Biochemist: The target is queuine tRNA-ribosyltransferase from Synergistaceae bacterium, possibly just one domain of it, and its sequence is: MFDCVLPTRNGRNGTLLTARGPINIKSKIYERDFSPLDPECDCYACRTFSRAYIRHLYRTGEILASRLCSWHNLRFLVALAEKMRQAILDGTFPAFREDFTASYASGSGE
The starting binder, a nanobody (VHH) numbered straight along its chain, is: QVQLQESGGGSVQAGGSLRLSCVASGSISGNSVFDWYRQAPGKQRELVAGITRRGSKLYGDFVKGRFTISRDNAKNTVYLQMDSLKPEDTAVYYCAALSLEDYYGIRFYWGHGTQVTVSS

Modelled complex:
């Protein structure tokens, strides 16, 4: 029922969804960045591997890179859906949407 | 199905060398990436080196050319040659293998670790 194509495609492209917005993990700025993929995430990939490590796997053609990023992106989206559900139940969804959209500043404000 | 066994640790004086070996059991020789991690008491585990299926290598910044990772797929063995050792390199060193499952699965295997102690 839930469409998993977007998280998987972003994983293949090297797009990592973070609390601070999307990043391109293949970018050279991460070449020596041994910090977690998303410091605010507790998924297996974020607890175990660094940005530099995942970038290295991408740059060397290892399909494991896309699988690890897809794993994280799926978890991020599931967690986001739970936060949206709770904000709707609490009557705070308009504020939540505004805060989230601001964090993803390049996105539309709709 | 995969087990990793490290060997080659021990005590050495600063400036000395050790060669760590990791023998993988099971049918993973050419199908996995291999890493060496280390963990000193009271510190978080950190990547020492990684080697891909095709032999591409990554080293942590602290290595500074002193260590070399290599693999021998015929023997299912991964090596870490450690030269110019410093007391700061004292840690338990772990071999790890990261392998793809048939569908969505990823398997991450850890060895038991081997102690490396470098005295000043």
């Amino acid at each position: 029922m839930f469409d998993c194509v977007l998280p998987t495609r972003n994983g293949r492209n090297g797009t990592l969804l973070t609390a601070r917005g999307p990043i391109n993990i293949k970018s050279k700025i991460y070449e020596r960045d041994f910090s977690p993929l998303d410091p605010e995430c507790d998924c297996y990939a974020c607890r175990t591997f660094s940005r530099a490590y995942i970038r290295h796997l991408y740059r060397t053609g290892e399909i494991l890179a896309s699988r690890l990023c897809s794993w994280h992106n799926l978890r991020f989206l599931v967690a986001l859906a739970e936060k949206m559900r709770q904000a709707i139940l609490d009557g705070t969804f308009p504020a939540f949407r505004e805060d989230f959209t601001a964090s993803y500043a390049s996105g539309s404000g709709e | 199905q995969v087990q990793l066994q490290e060997s080659g640790g021990g005590s050495v004086q600063a400036g000395g060398s050790l060669r760590l070996s990791c023998v993988a059991s099971g049918s993973i020789s050419g199908n996995s990436v291999f890493d060496w991690y280390r963990q000193a008491p009271g510190k978080q585990r950190e990547l020492v080196a990684g080697i891909t299926r095709r032999g591409s290598k990554l080293y942590g910044d602290f290595v500074k050319g002193r260590f070399t990772i290599s693999r021998d797929n015929a023997k299912n063995t991964v090596y870490l040659q450690m030269d110019s050792l410093k007391p700061e390199d004292t840690a338990v060193y772990y071999c790890a293998a990261l392998s793809l499952e048939d569908y969505y699965g990823i398997r991450f295997y850890w060895g038991h670790g081997t102690q490396v102690t470098v005295s000043s």
Everything we say about structure or binding here is a computer estimate drawn from predicted interfaces; none of it has been measured. Round one makes two swaps in the binder's CDR2, S56R + L58K. What were the old residues doing?

Structural biologist: Binder S56 rests against target T60, and binder L58 sits against target F34, Y53 and H56. The double swap is predicted to be badly damaging, so the starting design stays the current lead. The model finds no trustworthy placement for either new side chain. Probably two long, positively charged side chains suit this surface poorly, especially where leucine made greasy contacts, but the pair can't be split to say which swap hurts more.

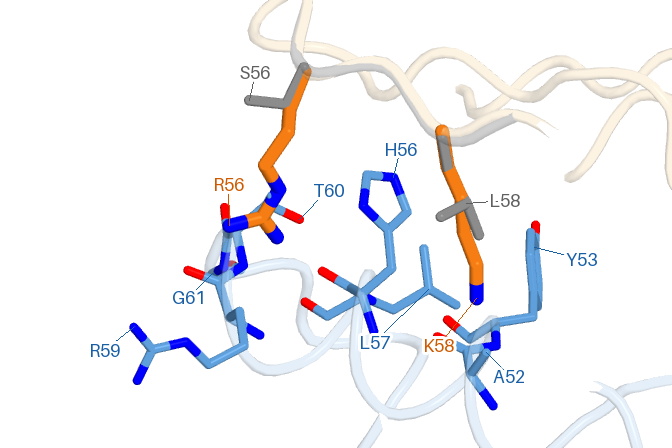
Close-up of S56R + L58K laid onto the earlier design's pose, with the old side chains gray, the new ones orange and target residues including Y53, H56 and T60 blue. Throughout, dashed lines are the polar contacts of just the one model drawn; the text follows the consensus of the predictions, so the two can differ.

Biochemist: Next is D35W + Y59N. D35 is in CDR1 and Y59 in CDR2.

Structural biologist: Binder D35 hydrogen-bonds to target Y53 and also rests against it. Binder Y59 reaches target R32 through its backbone, not its side chain. Together the swaps are expected to reduce affinity severely, and the lead is unchanged. Neither new residue is placed reliably. Tryptophan is far larger than aspartate and lacks its acid group, which may be part of the trouble, though Y59N could contribute too.

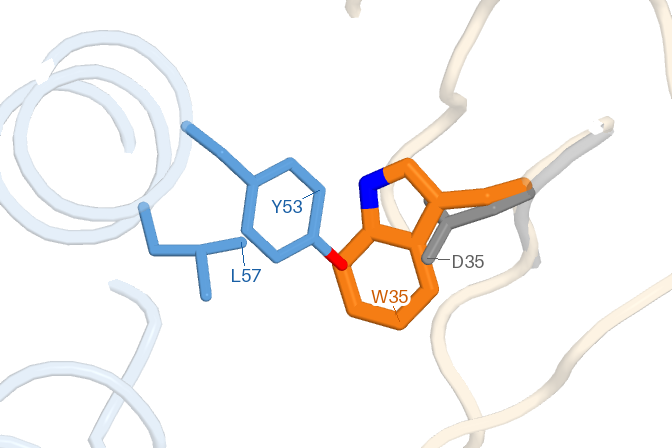
Close-up of D35W laid onto the earlier design's pose, with target residues Y53 and L57.

Biochemist: Now a single swap in CDR3, F108H. The phenylalanine lies against target Y44, T48 and F49.

Structural biologist: Predicted binding is stronger, so F108H is carried forward and the current lead now has H108. The histidine keeps its contact with target F49 and gains a hydrogen bond to target Y44, while the contact with T48 goes. A likely reason is that histidine is still a flat aromatic ring but, unlike phenylalanine, can also hydrogen-bond.

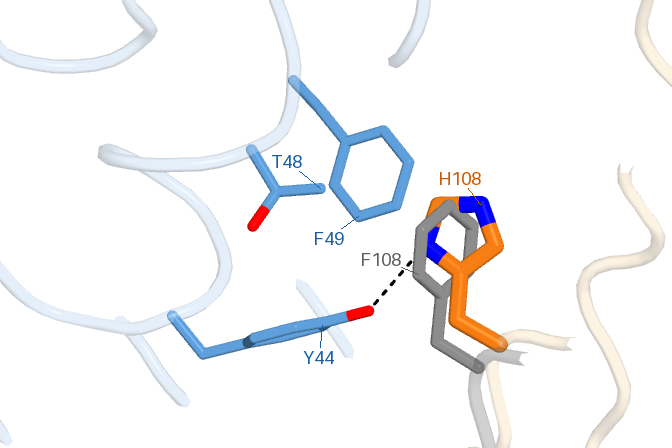
Close-up of F108H, with target residues Y44, T48 and F49.

Biochemist: With H108 in place, the next round returns to CDR1 with D35L alone. The aspartate still has its hydrogen bond to target Y53.

Structural biologist: This single swap is predicted to be highly damaging, and the lead keeps D35. The leucine gets no dependable position in the model. Leucine is close to aspartate in size but has no charge and can't hydrogen-bond through its side chain, so the lost polar link to target Y53 is the likely culprit.

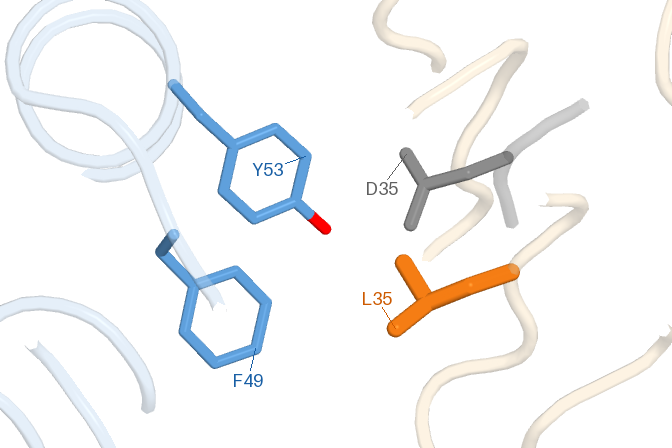
Close-up of D35L, with target residues F49 and Y53.

Biochemist: Then I106Q, in CDR3. That isoleucine touches target L64, R67, L68 and W71.

Structural biologist: By the score it is far inferior to the current lead, and I106 stays. The predicted pose is too uncertain to read contacts for the glutamine. Still, the old neighbours are largely hydrophobic, and a polar amide is probably a poor replacement for a greasy side chain among them.

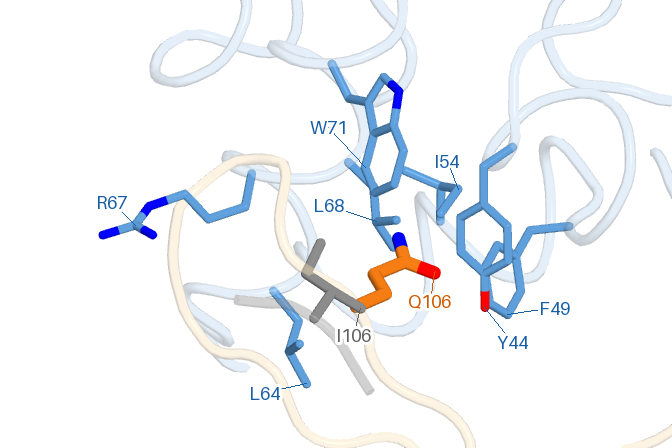
Close-up of I106Q laid onto the earlier design's pose, with target residues including L64, R67, L68 and W71.

Biochemist: Back to CDR2 for L58Y on its own. The leucine contacts target F34, Y53 and H56.

Structural biologist: Predicted binding is weaker, though not drastically, so L58 is kept. Curiously, the tyrosine holds all three of those contacts and adds target A52. Elsewhere, binder R53 and Y59 lose their backbone hydrogen bonds to target E62 and R32, and binder T52 loses target H56. The bulkier ring may gain its own contacts at its neighbours' expense.

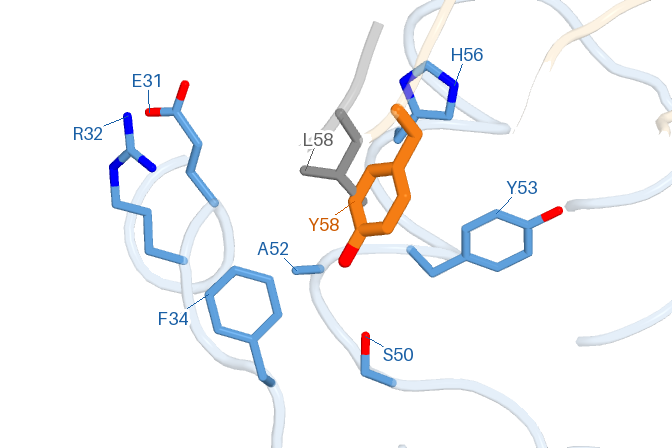
Close-up of L58Y, with target residues including F34, A52, Y53 and H56.

Biochemist: The next round tries a different residue there and adds a neighbour: R54K + L58N, both in CDR2.

Structural biologist: Binder R54 only grazes target T60 and E62, whereas L58 has the three contacts we just discussed. The pair is expected to reduce affinity, and neither swap is kept. N58 holds on to target H56 alone, K54 brushes only E62, and the Y59 backbone bond to target R32 is lost again. Asparagine is smaller and more polar than leucine, which fits the thinner contact, but the two swaps weren't tested apart.

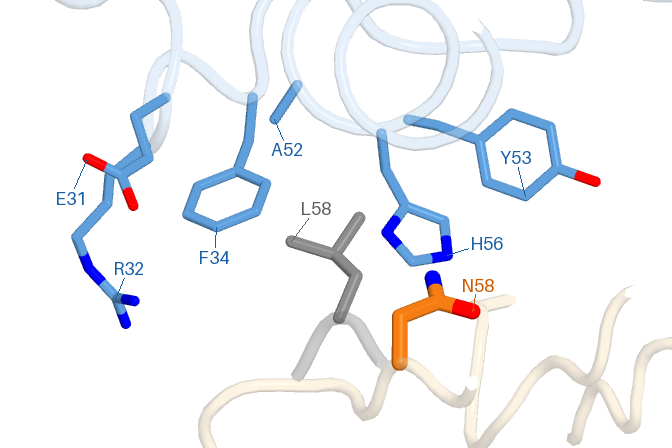
Close-up of L58N, with target residues including F34, Y53 and H56.

Biochemist: Now G50I + I106L, one swap in CDR2 and one in CDR3. G50 has only a glancing contact with target H56, and I106 has its four neighbours.

Structural biologist: The combination is inferior by the score, so G50 and I106 both remain. I50 now meets target Y53, but binder L58 loses both F34 and Y53. L106 keeps target L64 and L68 and gives up R67 and W71. A bulky side chain in place of glycine may be crowding L58, and the reshaped leucine covers less, but the blame can't be divided.

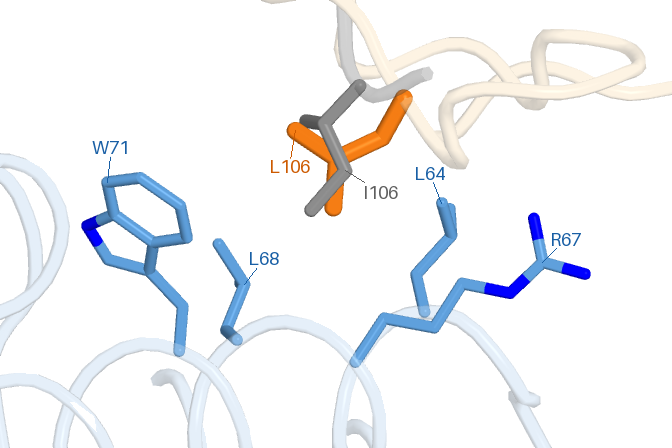
Close-up of I106L, with target residues L64, R67, L68 and W71.

Biochemist: G50 comes up again, this time as G50Y + L100G. In the current lead, L100 of CDR3 touches target I63, L64 and R67.

Structural biologist: This pair is predicted to be severely damaging, and the lead doesn't move. Neither new residue has a believable position. One swap puts a large ring where there was no side chain, and the other strips a hydrophobic side chain away. Either could plausibly hurt, and nothing here separates them.

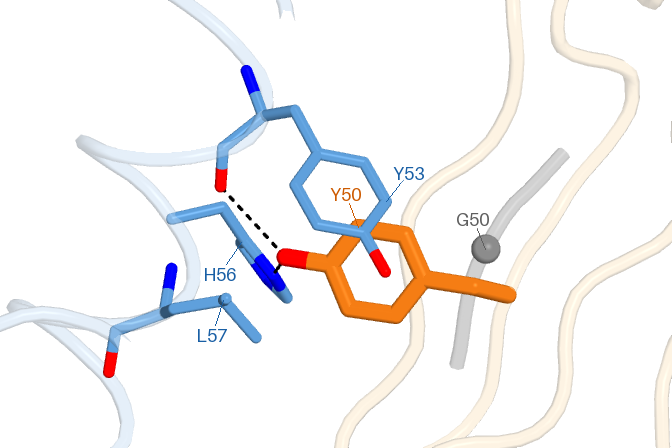
Close-up of G50Y, with target residues Y53, H56 and L57.

Biochemist: Next, R54T + S56G in CDR2. R54 skims target T60 and E62, and S56 rests on T60.

Structural biologist: The pair is predicted to be advantageous, and both swaps are carried forward, so the current lead now has T54, G56 and H108. The contacts don't explain the gain. T54 grazes the same two target residues as before, G56 merely grazes H56 and T60, and binder L100 even loses its contact with target I63. Both new side chains are smaller, which at least suggests that bulk isn't needed here, but neither swap can claim the credit alone.

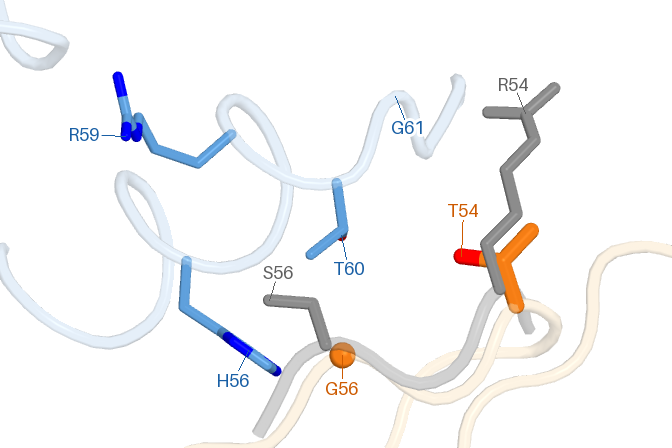
Close-up of R54T + S56G, with target residues H56, R59, T60 and G61.

Biochemist: From that lead, the next round is R53N + L98F. What do R53 in CDR2 and L98 in CDR3 contribute?

Structural biologist: Binder R53 forms a salt bridge with target E62 and also a backbone hydrogen bond to it. L98 lies against target F49 and L64. Predicted binding is much weaker with the pair, so both originals stay. N53 keeps the backbone bond but not the salt bridge, as expected for an uncharged side chain. F98 still reaches F49 and L64, yet binder V33 loses L64 and I106 loses R67. The missing charge pair is a reasonable suspect, though the larger ring at 98 may share the blame.

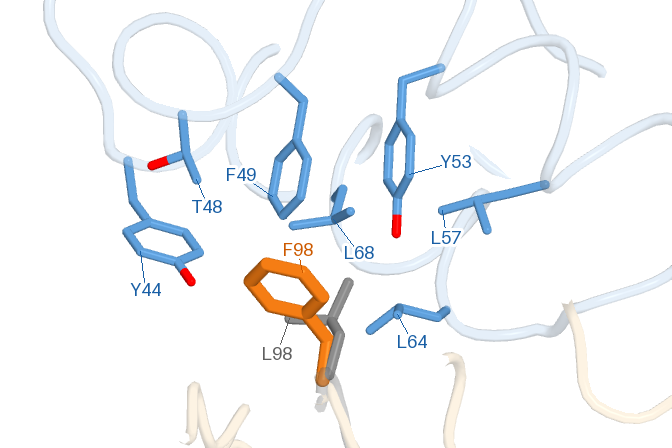
Close-up of L98F, with target residues including F49, L57, L64 and L68.

Biochemist: Then T54K + K57T, both in CDR2. T54 came in with the lead, and K57 just skims target H56.

Structural biologist: The pair is tolerated, with predicted affinity about level, so the lead is left as it is. K54 and T57 have the same light contacts as the residues they replace. Binder T52 picks up a hydrogen bond to target T60, with no visible benefit overall. Both positions seem too peripheral for these changes to matter much.

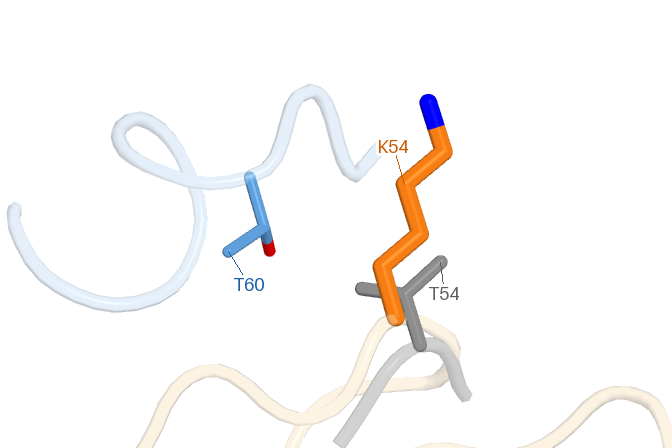
Close-up of T54K, with target residue T60.

Biochemist: K57T returns with a different partner, Y104F in CDR3. Does Y104 touch the target?

Structural biologist: Not consistently, and K57 still only skims H56. The outcome is again roughly even with the current lead, which stands. T57 makes the same slight contact, and F104 is as detached from the target as the tyrosine was. With so little contact at stake, a neutral prediction makes sense.

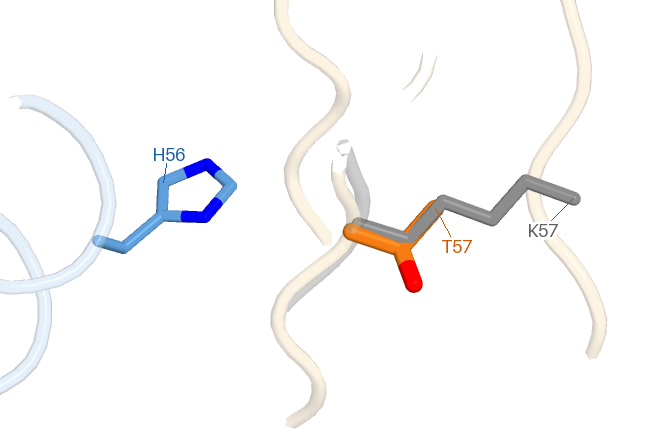
Close-up of K57T, with target residue H56.

Biochemist: Now N31I + L98W. N31, in CDR1, lightly touches target E62, I63 and L64, while L98 is against F49 and L64.

Structural biologist: The score puts this pair far below the lead, so N31 and L98 stay. The model can't place either new side chain with confidence. Tryptophan is much larger than leucine and may not fit at 98, but N31I changes at the same time, so that remains a guess.

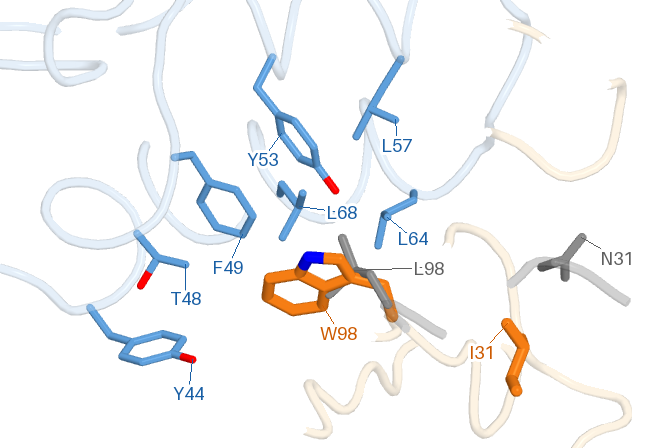
Close-up of L98W, with target residues including F49, L57, L64 and L68.

Biochemist: Next is Y104F by itself, at the CDR3 position with no lasting target contact.

Structural biologist: There is essentially no change in predicted affinity, and the lead keeps Y104. The phenylalanine doesn't settle against the target either. The swap removes only a hydroxyl, and that group appears to do nothing important for binding.

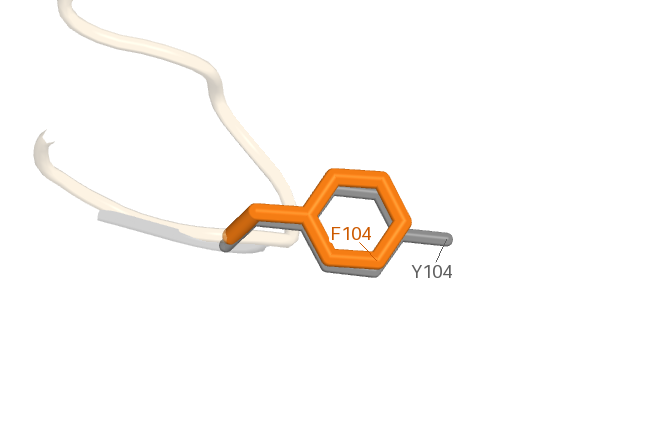
Close-up of Y104F, where no target residue is close enough to be drawn.

Biochemist: And D35A, again in CDR1, where the aspartate bonds to target Y53?

Structural biologist: It is expected to reduce affinity drastically, so D35 stays. The binder settles in a different pose, and A35 has no lasting contact with the target. Alanine is small, so bulk is an unlikely cause. As with leucine, the acid group is gone, and that is the simplest explanation.

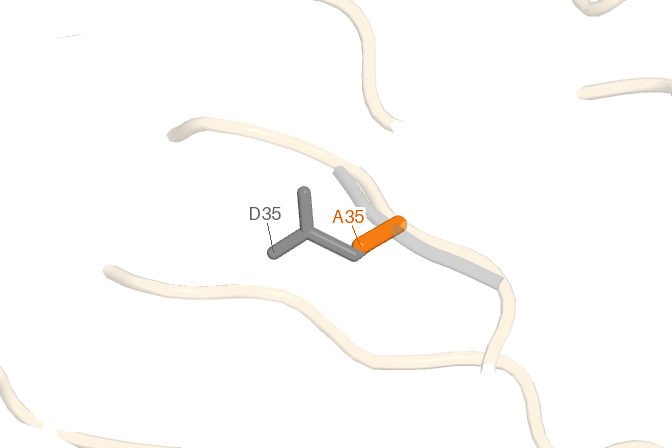
Close-up of D35A, with the old binder laid onto the new pose and no target residue close enough to be drawn.

Biochemist: That was the last round. Which design comes out on top?

Structural biologist: The lead with F108H, R54T and S56G, which is predicted to bind better than the starting design, with moderate confidence in its interface. Its sequence is: QVQLQESGGGSVQAGGSLRLSCVASGSISGNSVFDWYRQAPGKQRELVAGITRTGGKLYGDFVKGRFTISRDNAKNTVYLQMDSLKPEDTAVYYCAALSLEDYYGIRHYWGHGTQVTVSS

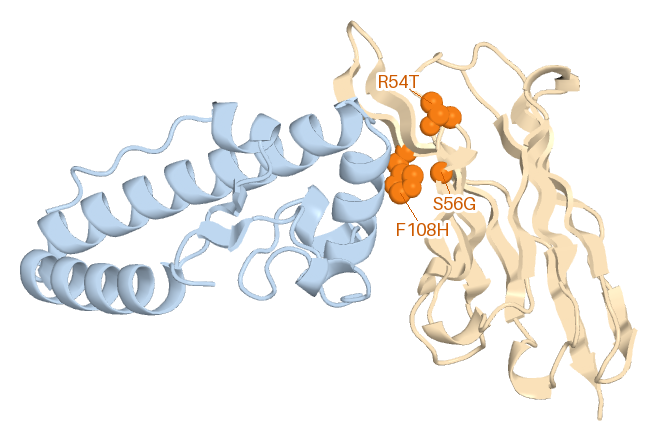
The whole final complex, with the target pale blue, the binder pale orange and the side chains that differ from the start shown as orange spheres.

Biochemist: So what does this target want from a binder?

Structural biologist: The predictions favor an acid at binder 35, facing target Y53; tryptophan, leucine and alanine all did far worse, the last two as single swaps. At 106 they favor isoleucine against target L64, R67, L68 and W71. Glutamine alone failed badly, and leucine came out worse alongside G50I. At 58, leucine suits target F34, Y53 and H56 better than tyrosine, and lysine and asparagine also lost, though in pairs. At 108, histidine beats phenylalanine, probably by adding a hydrogen bond to target Y44 while staying aromatic.

Biochemist: And where is the evidence softer?

Structural biologist: Where swaps came only in pairs. It looks wise to keep R53 for its charge pairing with target E62, L98 without a larger ring, L100 as a hydrophobic contact, and G50 without a side chain. Small residues at 54 and 56 were favored together, for reasons the contacts don't show. Positions 57 and 104 look tolerant, so they offer freedom but little expected gain. Above all, avoid losing the acid at 35 or putting a polar side chain at 106.